# Side-chain variants of a nanobody against dTTP/UTP pyrophosphatase

A glutamate on a helix of the target, dTTP/UTP pyrophosphatase, meets an arginine, a tyrosine and a leucine from CDR3 of the starting nanobody. The site extends along this helix to nearby loops and strands, which face CDR1 and CDR2. All structures and binding outcomes here are computational estimates, and none has been measured.

Target sequence: MNREIILASSSPRRVELLKQIGLPFRVFCCEVDETPPPGLNPGQLVELLAERKAAGIAGKVDRGIVLGADTVVVCQGQLLGKPLDAEDAARMLGKLQGGAHEVYTGVALVEAESGRRSVTHEKTVVYFRPLGENEIRRYAATGEPLDKAGAYAVQGLAAVFIHRLEGCYTNVVGLPLARLAVMLKEFGYEVL

Starting nanobody: EVQLVESGGGLVQPGGSLRLSCAASRFKIRVYSMYWVRQAPGKGLEWVSEIFPNDGSTKYPDSVKGRFTISRDNAKNTLYLQMNSLRPEDTAVYYCAAGLGTRYSGPGGPIIAYRGQGTLVTVSS

Modelled complex:
């Protein structure tokens, strides 16, 4: 019998991704200091933040496999977080349009009973077609970008901006499901 | 609130021994790397031991290796530091800390999530 999965994230996209693969879970998340320490590359950063979220919850429950995740967008060596407002979203989209950028998602599993863990990341390259200023502003005005790193959602309206992906699609959504399935097998948990 | 509370410090003669304890509340130490760090008068923080989650492996700098032993009791949620063959240069405030291990360490040392208030160890005749 598979153990309980605890998602240490309030992200609706991650909730829907776990529902998509039929993985039973409950949500339990807390505020965590997400201040990036200096000197980490994007893969290390998302692994740290994913592990911080997972360990924080694992330290507050008696049992279960706690899943933490963190996603960043990197364009021309610069990290793009969640936009402050619609104007900031338009600024970020102006950097992304007509070019390639990288999406990194860190994934951490921490077993609450033992402290045993697995931490890794996935990288996907995303290519945007050229975008006009009006297109960018109309998209920013929808509100869709405001809770998303890099100011866009690959599953949403911004799908019309993306002409190519190199890597894992669900990684860009917010949780690399293929890598997660491999990590869960290490804990004796079969998704299928 | 999360707390780490150190105890067991005091005055000891050179060559003596002390055992420090660090009681954790409102979180479980088994999911973190646990550390002892110290600050000598007028000096910066110095890492003196680490114990990893899961397998319980340990690391020490050369300055204390062979003399200090870090251990933990996950059931009591308590971290320990056994200090033997103490020297005057071991005089410092000793802090207990929790973090995510050396995988994320840079030039500034390990990344710390929680730290206690410290306990003073004085090694003097």
């Amino acid at each position: 019998m598979n153990r309980e999965i605890i998602l240490a994230s309030s992200s609706p996209r991650r909730v829907e991704l776990l529902k998509q693969i039929g993985l039973p879970f409950r949500v339990f998340c807390c505020e965590v200091d997400e201040t990036p320490p200096p000197g980490l590359n994007p893969g290390q950063l998302v692994e740290l933040l994913a592990e911080r979220k997972a360990a924080g919850i694992a330290g507050k429950v008696d049992r279960g496999i706690v899943l933490g995740a963190d996603t960043v967008v990197v364009c021309q060596g610069q990290l793009l977080g969640k936009p402050l407002d619609a104007e900031d979203a338009a600024r970020m989209l102006g950097k992304l349009q007509g070019g390639a950028h990288e999406v990194y998602t860190g994934v951490a599993l921490v077993e609450a009973e033992s402290g045993r863990r697995s931490v890794t990341h996935e990288k996907t390259v995303v290519y945007f077609r050229p975008l006009g200023e009006n297109e960018i502003r109309r998209y920013a005005a929808t509100g869709e970008p405001l809770d998303k790193a890099g100011a866009y959602a690959v599953q949403g309206l911004a799908a019309v901006f993306i002409h190519r992906l190199e890597g894992c699609y669900t990684n860009v959504v917010g949780l690399p499901l293929a890598r997660l399935a491999v990590m869960l097998k290490e804990f004796g948990y079969e998704v299928l | 609130e999360v707390q780490l509370v150190e105890s067991g410090g005091g005055l000891v003669q050179p060559g003596g021994s002390l055992r420090l304890s660090c009681a954790a509340s409102r979180f479980k130490i088994r999911v973190y790397s646990m550390y002892w760090v110290r600050q000598a008068p007028g000096k910066g923080l110095e890492w003196v031991s680490e114990i990893f989650p899961n397998d319980g492996s340990t690391k020490y700098p050369d300055s204390v290796k062979g003399r200090f032993t870090i251990s933990r009791d996950n059931a009591k949620n308590t971290l320990y530091l056994q200090m033997n063959s103490l020297r005057p240069e071991d005089t410092a405030v000793y802090y207990c800390a929790a973090g995510l291990g050396t995988r994320y360490s840079g030039p500034g040392g390990p990344i710390i999530a929680y730290r206690g208030q410290g306990t003073l160890v004085t090694v003097s005749s």

Residues are numbered sequentially along each chain, without an antibody numbering scheme. All mutations are in the binder.

## Asn54→Tyr and Ile111→Val

The variant carrying Asn54→Tyr and Ile111→Val is predicted to bind far less strongly than the starting design. Originally, Asn54 in CDR2 rests against target Arg116, and Ile111 in CDR3 lies against target Pro37 and Leu48. The variant cannot be placed reliably on the target. Tyrosine may crowd its site, or the shorter valine may cover less nonpolar surface, but the two effects cannot be separated.

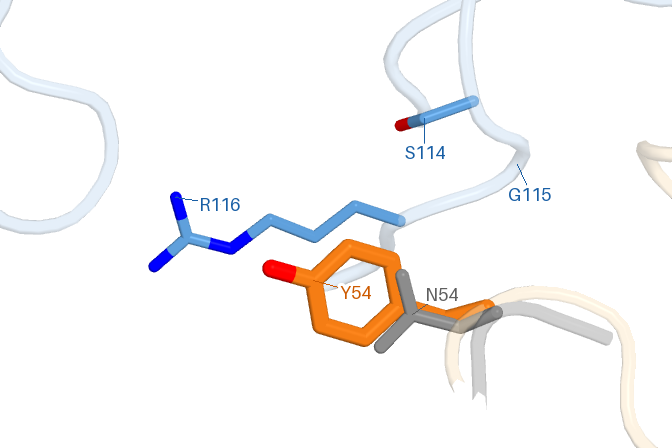
Asn54→Tyr near target Ser114, Gly115 and Arg116, with the old side chain gray, the new one orange and target residues blue. Dashes in these pictures mark polar contacts in a single prediction; the description keeps to bonds found in a majority of the models.

## Tyr104→Phe

Tyr104→Phe is likely very detrimental to binding, relative to the starting design. This CDR3 tyrosine lies against target Glu47, Leu48 and Glu51, hydrogen bonding to Glu51 and the backbone of Glu47. Phenylalanine lacks only the hydroxyl, yet gives no dependable binding mode, suggesting that this acidic stretch needs a hydrogen bond donor on the ring.

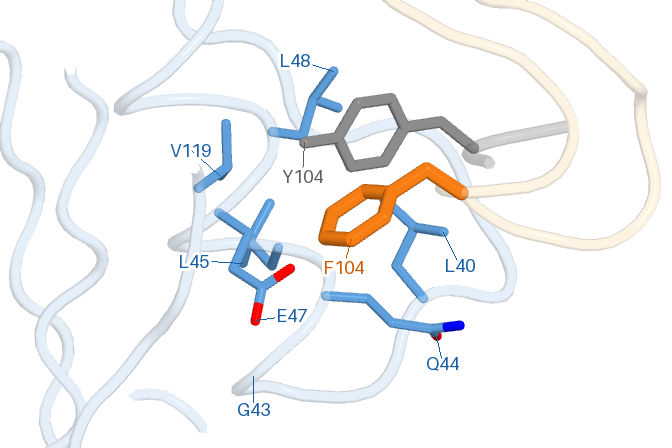
Tyr104→Phe laid onto the earlier pose, near target Gln44, Glu47 and Leu48.

## Tyr32→Val

As a result of Tyr32→Val, much predicted affinity is lost. Tyr32 in CDR1 covers Ala55 on the target helix, and with valine the binder's placement becomes uncertain. A short, branched side chain may be unable to reach so small a partner.

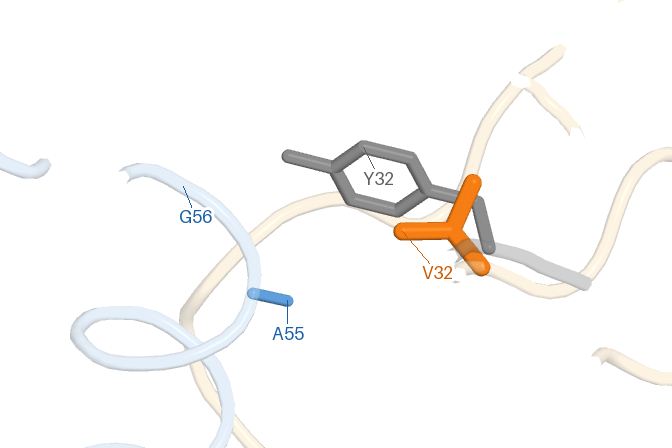
Tyr32→Val superimposed on the earlier pose, beside target Ala55 and Gly56.

## Lys28→Ile

The Lys28→Ile variant is computed to bind much more weakly than the starting design. Lys28 in CDR1 sits against target Gly59, and their backbones share a hydrogen bond. It also bonds to the backbone of target Val61 and forms a salt bridge with target Asp62. Isoleucine yields no convincing complex, plausibly because its hydrocarbon side chain cannot serve these polar partners.

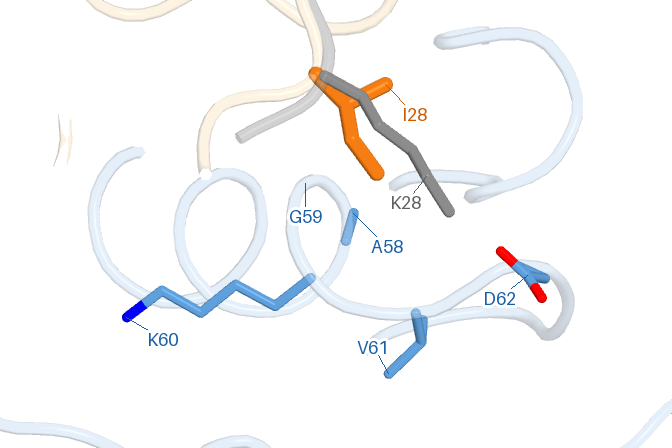
Lys28→Ile laid onto the earlier pose, near target Gly59, Val61 and Asp62.

## Asn54→Ala

Asn54→Ala is predicted to be beneficial for binding. Like asparagine, alanine rests against target Arg116, so the contacts do not explain the gain directly. A methyl group may fit more easily and avoid the cost of stripping water from an amide. The mutation is carried forward, and this variant becomes the best design so far.

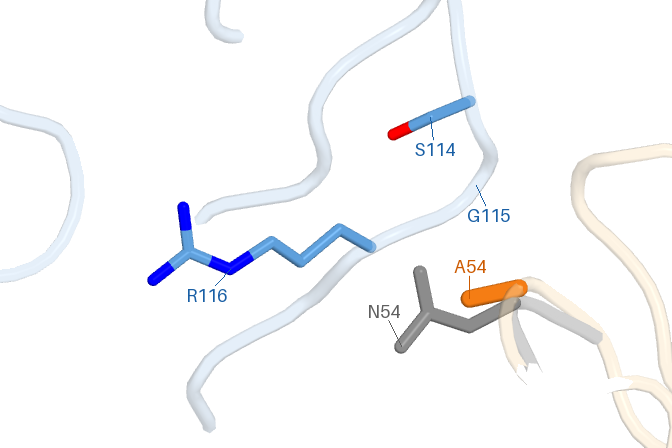
Asn54→Ala beside target Ser114, Gly115 and Arg116.

## Arg26→Glu and Leu100→Lys

With Arg26→Glu and Leu100→Lys together, predicted affinity falls far below that of the best design so far. Arg26 in CDR1 only grazes target Lys60, whereas Leu100 in CDR3 nestles against target Leu48, Glu51 and Arg52. No reliable arrangement emerges for the variant. Lysine would put a positive charge in a packed position beside Arg52, which seems unfavorable, although the charge reversal at binder position 26 may also contribute.

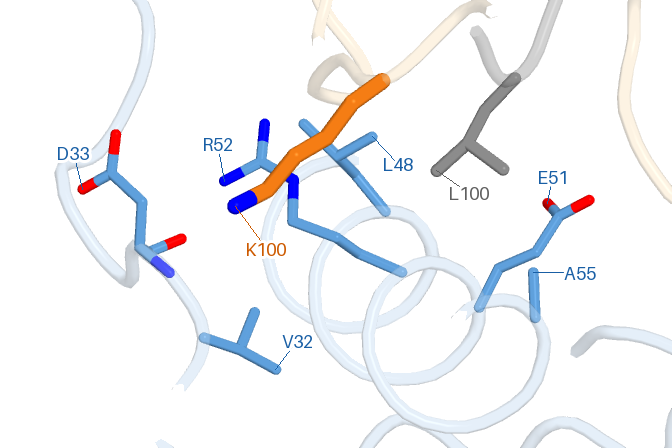
Leu100→Lys superimposed on the earlier pose, near target Leu48, Glu51 and Arg52.

## Ser105→Phe

The Ser105→Phe variant is expected to bind less strongly than the best design so far. Neither serine nor phenylalanine at this CDR3 position touches the target consistently, so the contacts leave the decline unexplained.

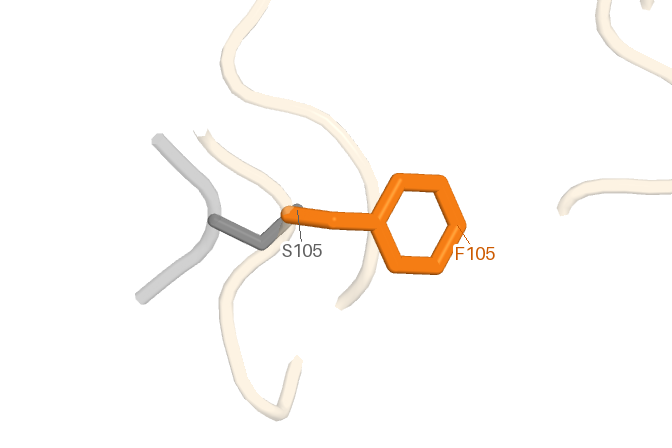
Ser105→Phe, with no target residue close enough to be drawn.

## Arg103→Met

Arg103→Met is predicted to be highly detrimental to binding. Arg103 in CDR3 forms a salt bridge with target Glu51, and the methionine variant has no well-defined position on the target. Methionine keeps much of the length but none of the charge, which points to charge pairing as the arginine's main contribution.

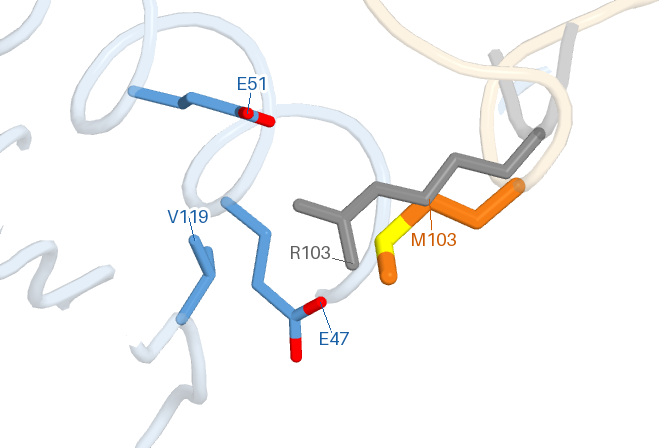
Arg103→Met near target Glu47, Glu51 and Val119.

## Tyr104→Asp

Tyr104→Asp causes a large loss of computed affinity. In the best design so far, the tyrosine contacts target Glu47 and Leu48 and hydrogen bonds to target Glu51. With aspartate the complex is uncertain, probably because the ring is gone and a negative charge faces the target's glutamates.

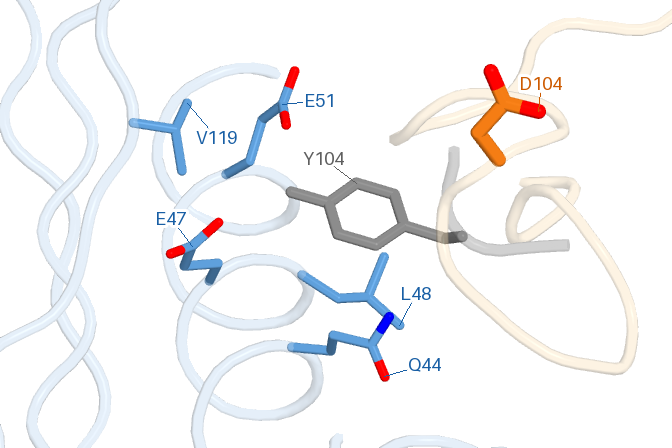
Tyr104→Asp laid onto the earlier pose, near target Glu47, Leu48 and Glu51.

## Tyr32→Ser and Arg103→Ser

The variant combining Tyr32→Ser and Arg103→Ser is predicted to bind far less strongly than the best design so far. The original residues cover target Ala55 and pair with target Glu51, respectively, and the serines give no trustworthy binding mode. Small, neutral serine seems unsuited to either role. This agrees with the single mutations at both positions, although each serine's share of the loss is unknown.

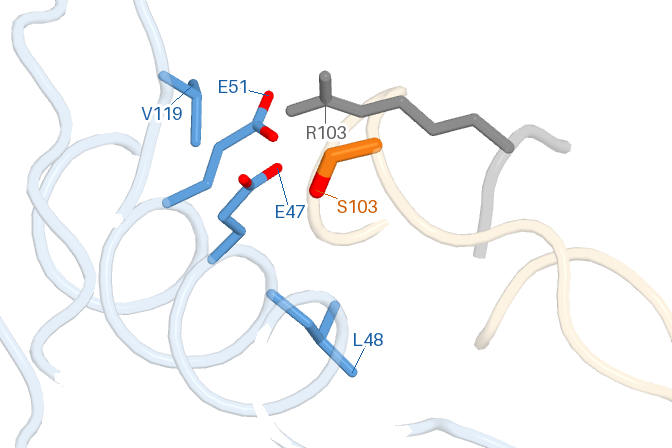
Arg103→Ser superimposed on the earlier pose, near target Glu47, Leu48 and Glu51.

## Ala54→Leu

Ala54→Leu is expected to harm binding severely. Leucine still touches target Arg116, as alanine does, but binder Val31 loses its contact with target Val110. The added bulk may shift the neighboring CDR1 loop. A preference for a small residue also fits the advantage of alanine over asparagine and the poor result of the variant containing Tyr54.

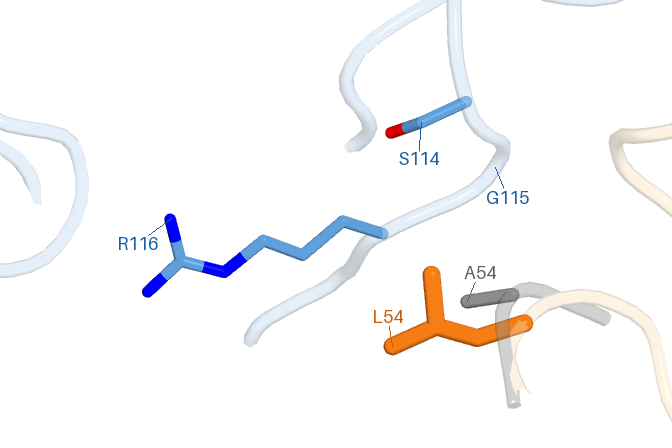
Ala54→Leu beside target Ser114, Gly115 and Arg116.

## Tyr104→Arg

As a result of Tyr104→Arg, modelled affinity drops sharply. Arginine might seem a match for target Glu47 and Glu51, but the variant cannot be positioned with confidence. Together with the phenylalanine and aspartate results, this suggests that the site needs both tyrosine's ring against target Leu48 and its hydroxyl for hydrogen bonding.

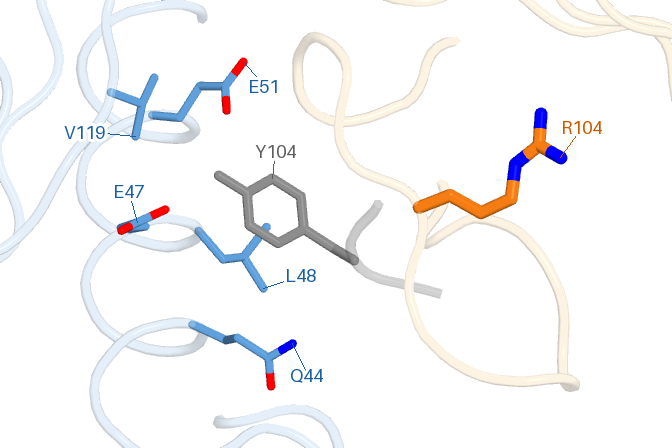
Tyr104→Arg laid onto the earlier pose, near target Glu47, Leu48 and Glu51.

## Arg30→Lys

The Arg30→Lys variant is computed to bind far more weakly than the best design so far. Arg30 in CDR1 hydrogen bonds to the backbones of target Val61, Asp62, Ala112 and Glu113, and leans against that glutamate. Lysine retains the contacts with Ala112 and Glu113 but loses those with Val61 and Asp62. Since the charge is unchanged, arginine's advantage probably lies in its broad guanidinium group, which can bridge both target loops.

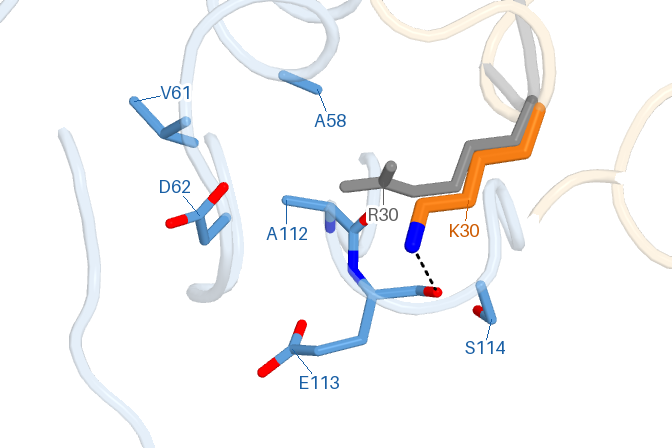
Arg30→Lys among target Val61, Asp62, Ala112 and Glu113.

## Ala113→Glu

Ala113→Glu is predicted to benefit binding, relative to the best design so far. Binder Ala113 in CDR3 makes no lasting target contact, whereas glutamate lies against target Arg52 and forms a salt bridge with it. Binder Ala54 also gains a hydrogen bond between its backbone and that of target Ser114. The new charge pair is the most direct explanation for the gain, and the mutation is carried forward alongside Ala54.

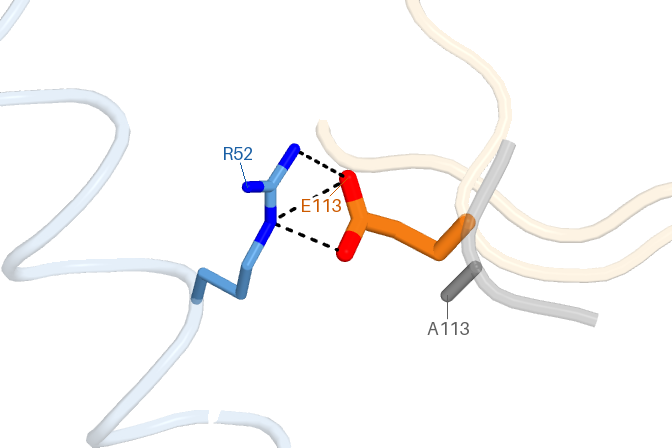
Ala113→Glu beside target Arg52.

## Ser105→Phe and Gly109→Arg

As a result of Ser105→Phe and Gly109→Arg, predicted affinity is gained, and both mutations are kept. Where serine has no consistent partner, Phe105 now lies against target Pro37, Gly39 and Leu40, a largely nonpolar loop surface suited to an aromatic ring. Position 109, also in CDR3, makes no persistent target contact as glycine or arginine.

Elsewhere, binder Arg30 gains a hydrogen bond to the backbone of target Asp62, and binder Tyr104 gains contact with target Gln44. Binder Val31 and Pro53 lose contact with target Val110 and Arg117, respectively, and binder Arg103 pairs with target Glu47 in place of Glu51.

Ser105→Phe alone is unfavorable in the earlier design, which lacks both Arg109 and Glu113 in the binder. Either might help the ring reach the target, so the gain cannot be assigned to one mutation.

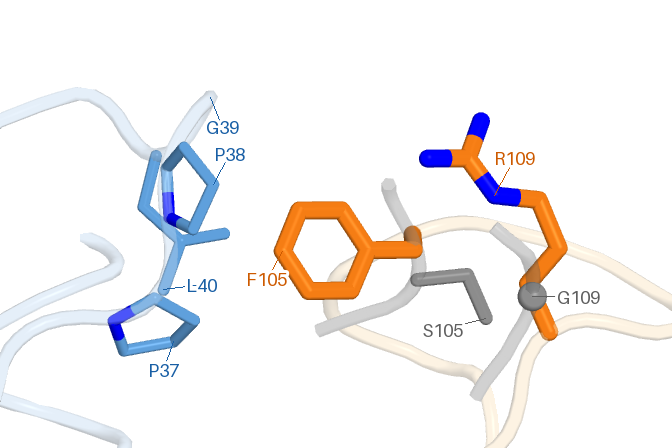
Ser105→Phe and Gly109→Arg, with target Pro37, Pro38, Gly39 and Leu40.

## The resulting design

The best design overall carries Asn54→Ala, Ser105→Phe, Gly109→Arg and Ala113→Glu. It is predicted to bind far more strongly than the starting design, and its interface is modelled with confidence.

Final sequence: EVQLVESGGGLVQPGGSLRLSCAASRFKIRVYSMYWVRQAPGKGLEWVSEIFPADGSTKYPDSVKGRFTISRDNAKNTLYLQMNSLRPEDTAVYYCAAGLGTRYFGPGRPIIEYRGQGTLVTVSS

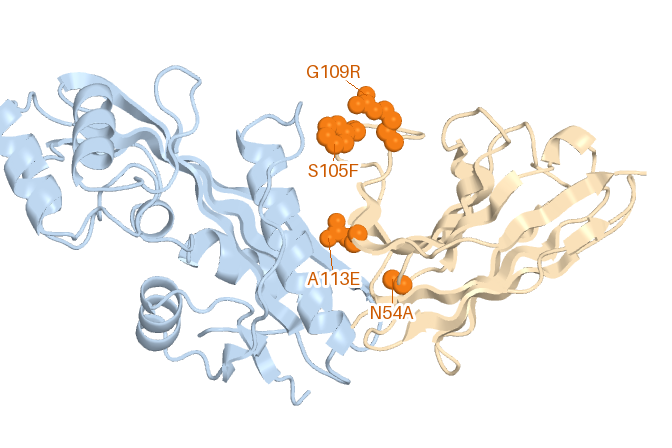
The whole final complex, with the target pale blue, the binder pale orange and side chains that differ from the start as orange spheres.

## What this target wants from a binder

Along the target helix, the predictions favor tyrosine at binder position 104 and complementary charges, with binder Arg103 near target Glu47 and Glu51 and binder Glu113 against target Arg52. Binder Leu100 and Ile111 supply nonpolar packing, although neither is mutated alone. Binder Phe105 can cover the loop around target Pro37, but is favored only in the final combination.

In CDR1, the predictions favor lysine at 28, arginine at 30 to link the backbones of neighboring target loops, and a large residue such as tyrosine at 32 over target Ala55. In CDR2, they favor a small side chain at 54. They disfavor bulk at 54, loss of positive charge at 28 or 103, a shorter residue at 32, and even the conservative Arg30→Lys and Tyr104→Phe, which preserve charge or shape but give up hydrogen bonds.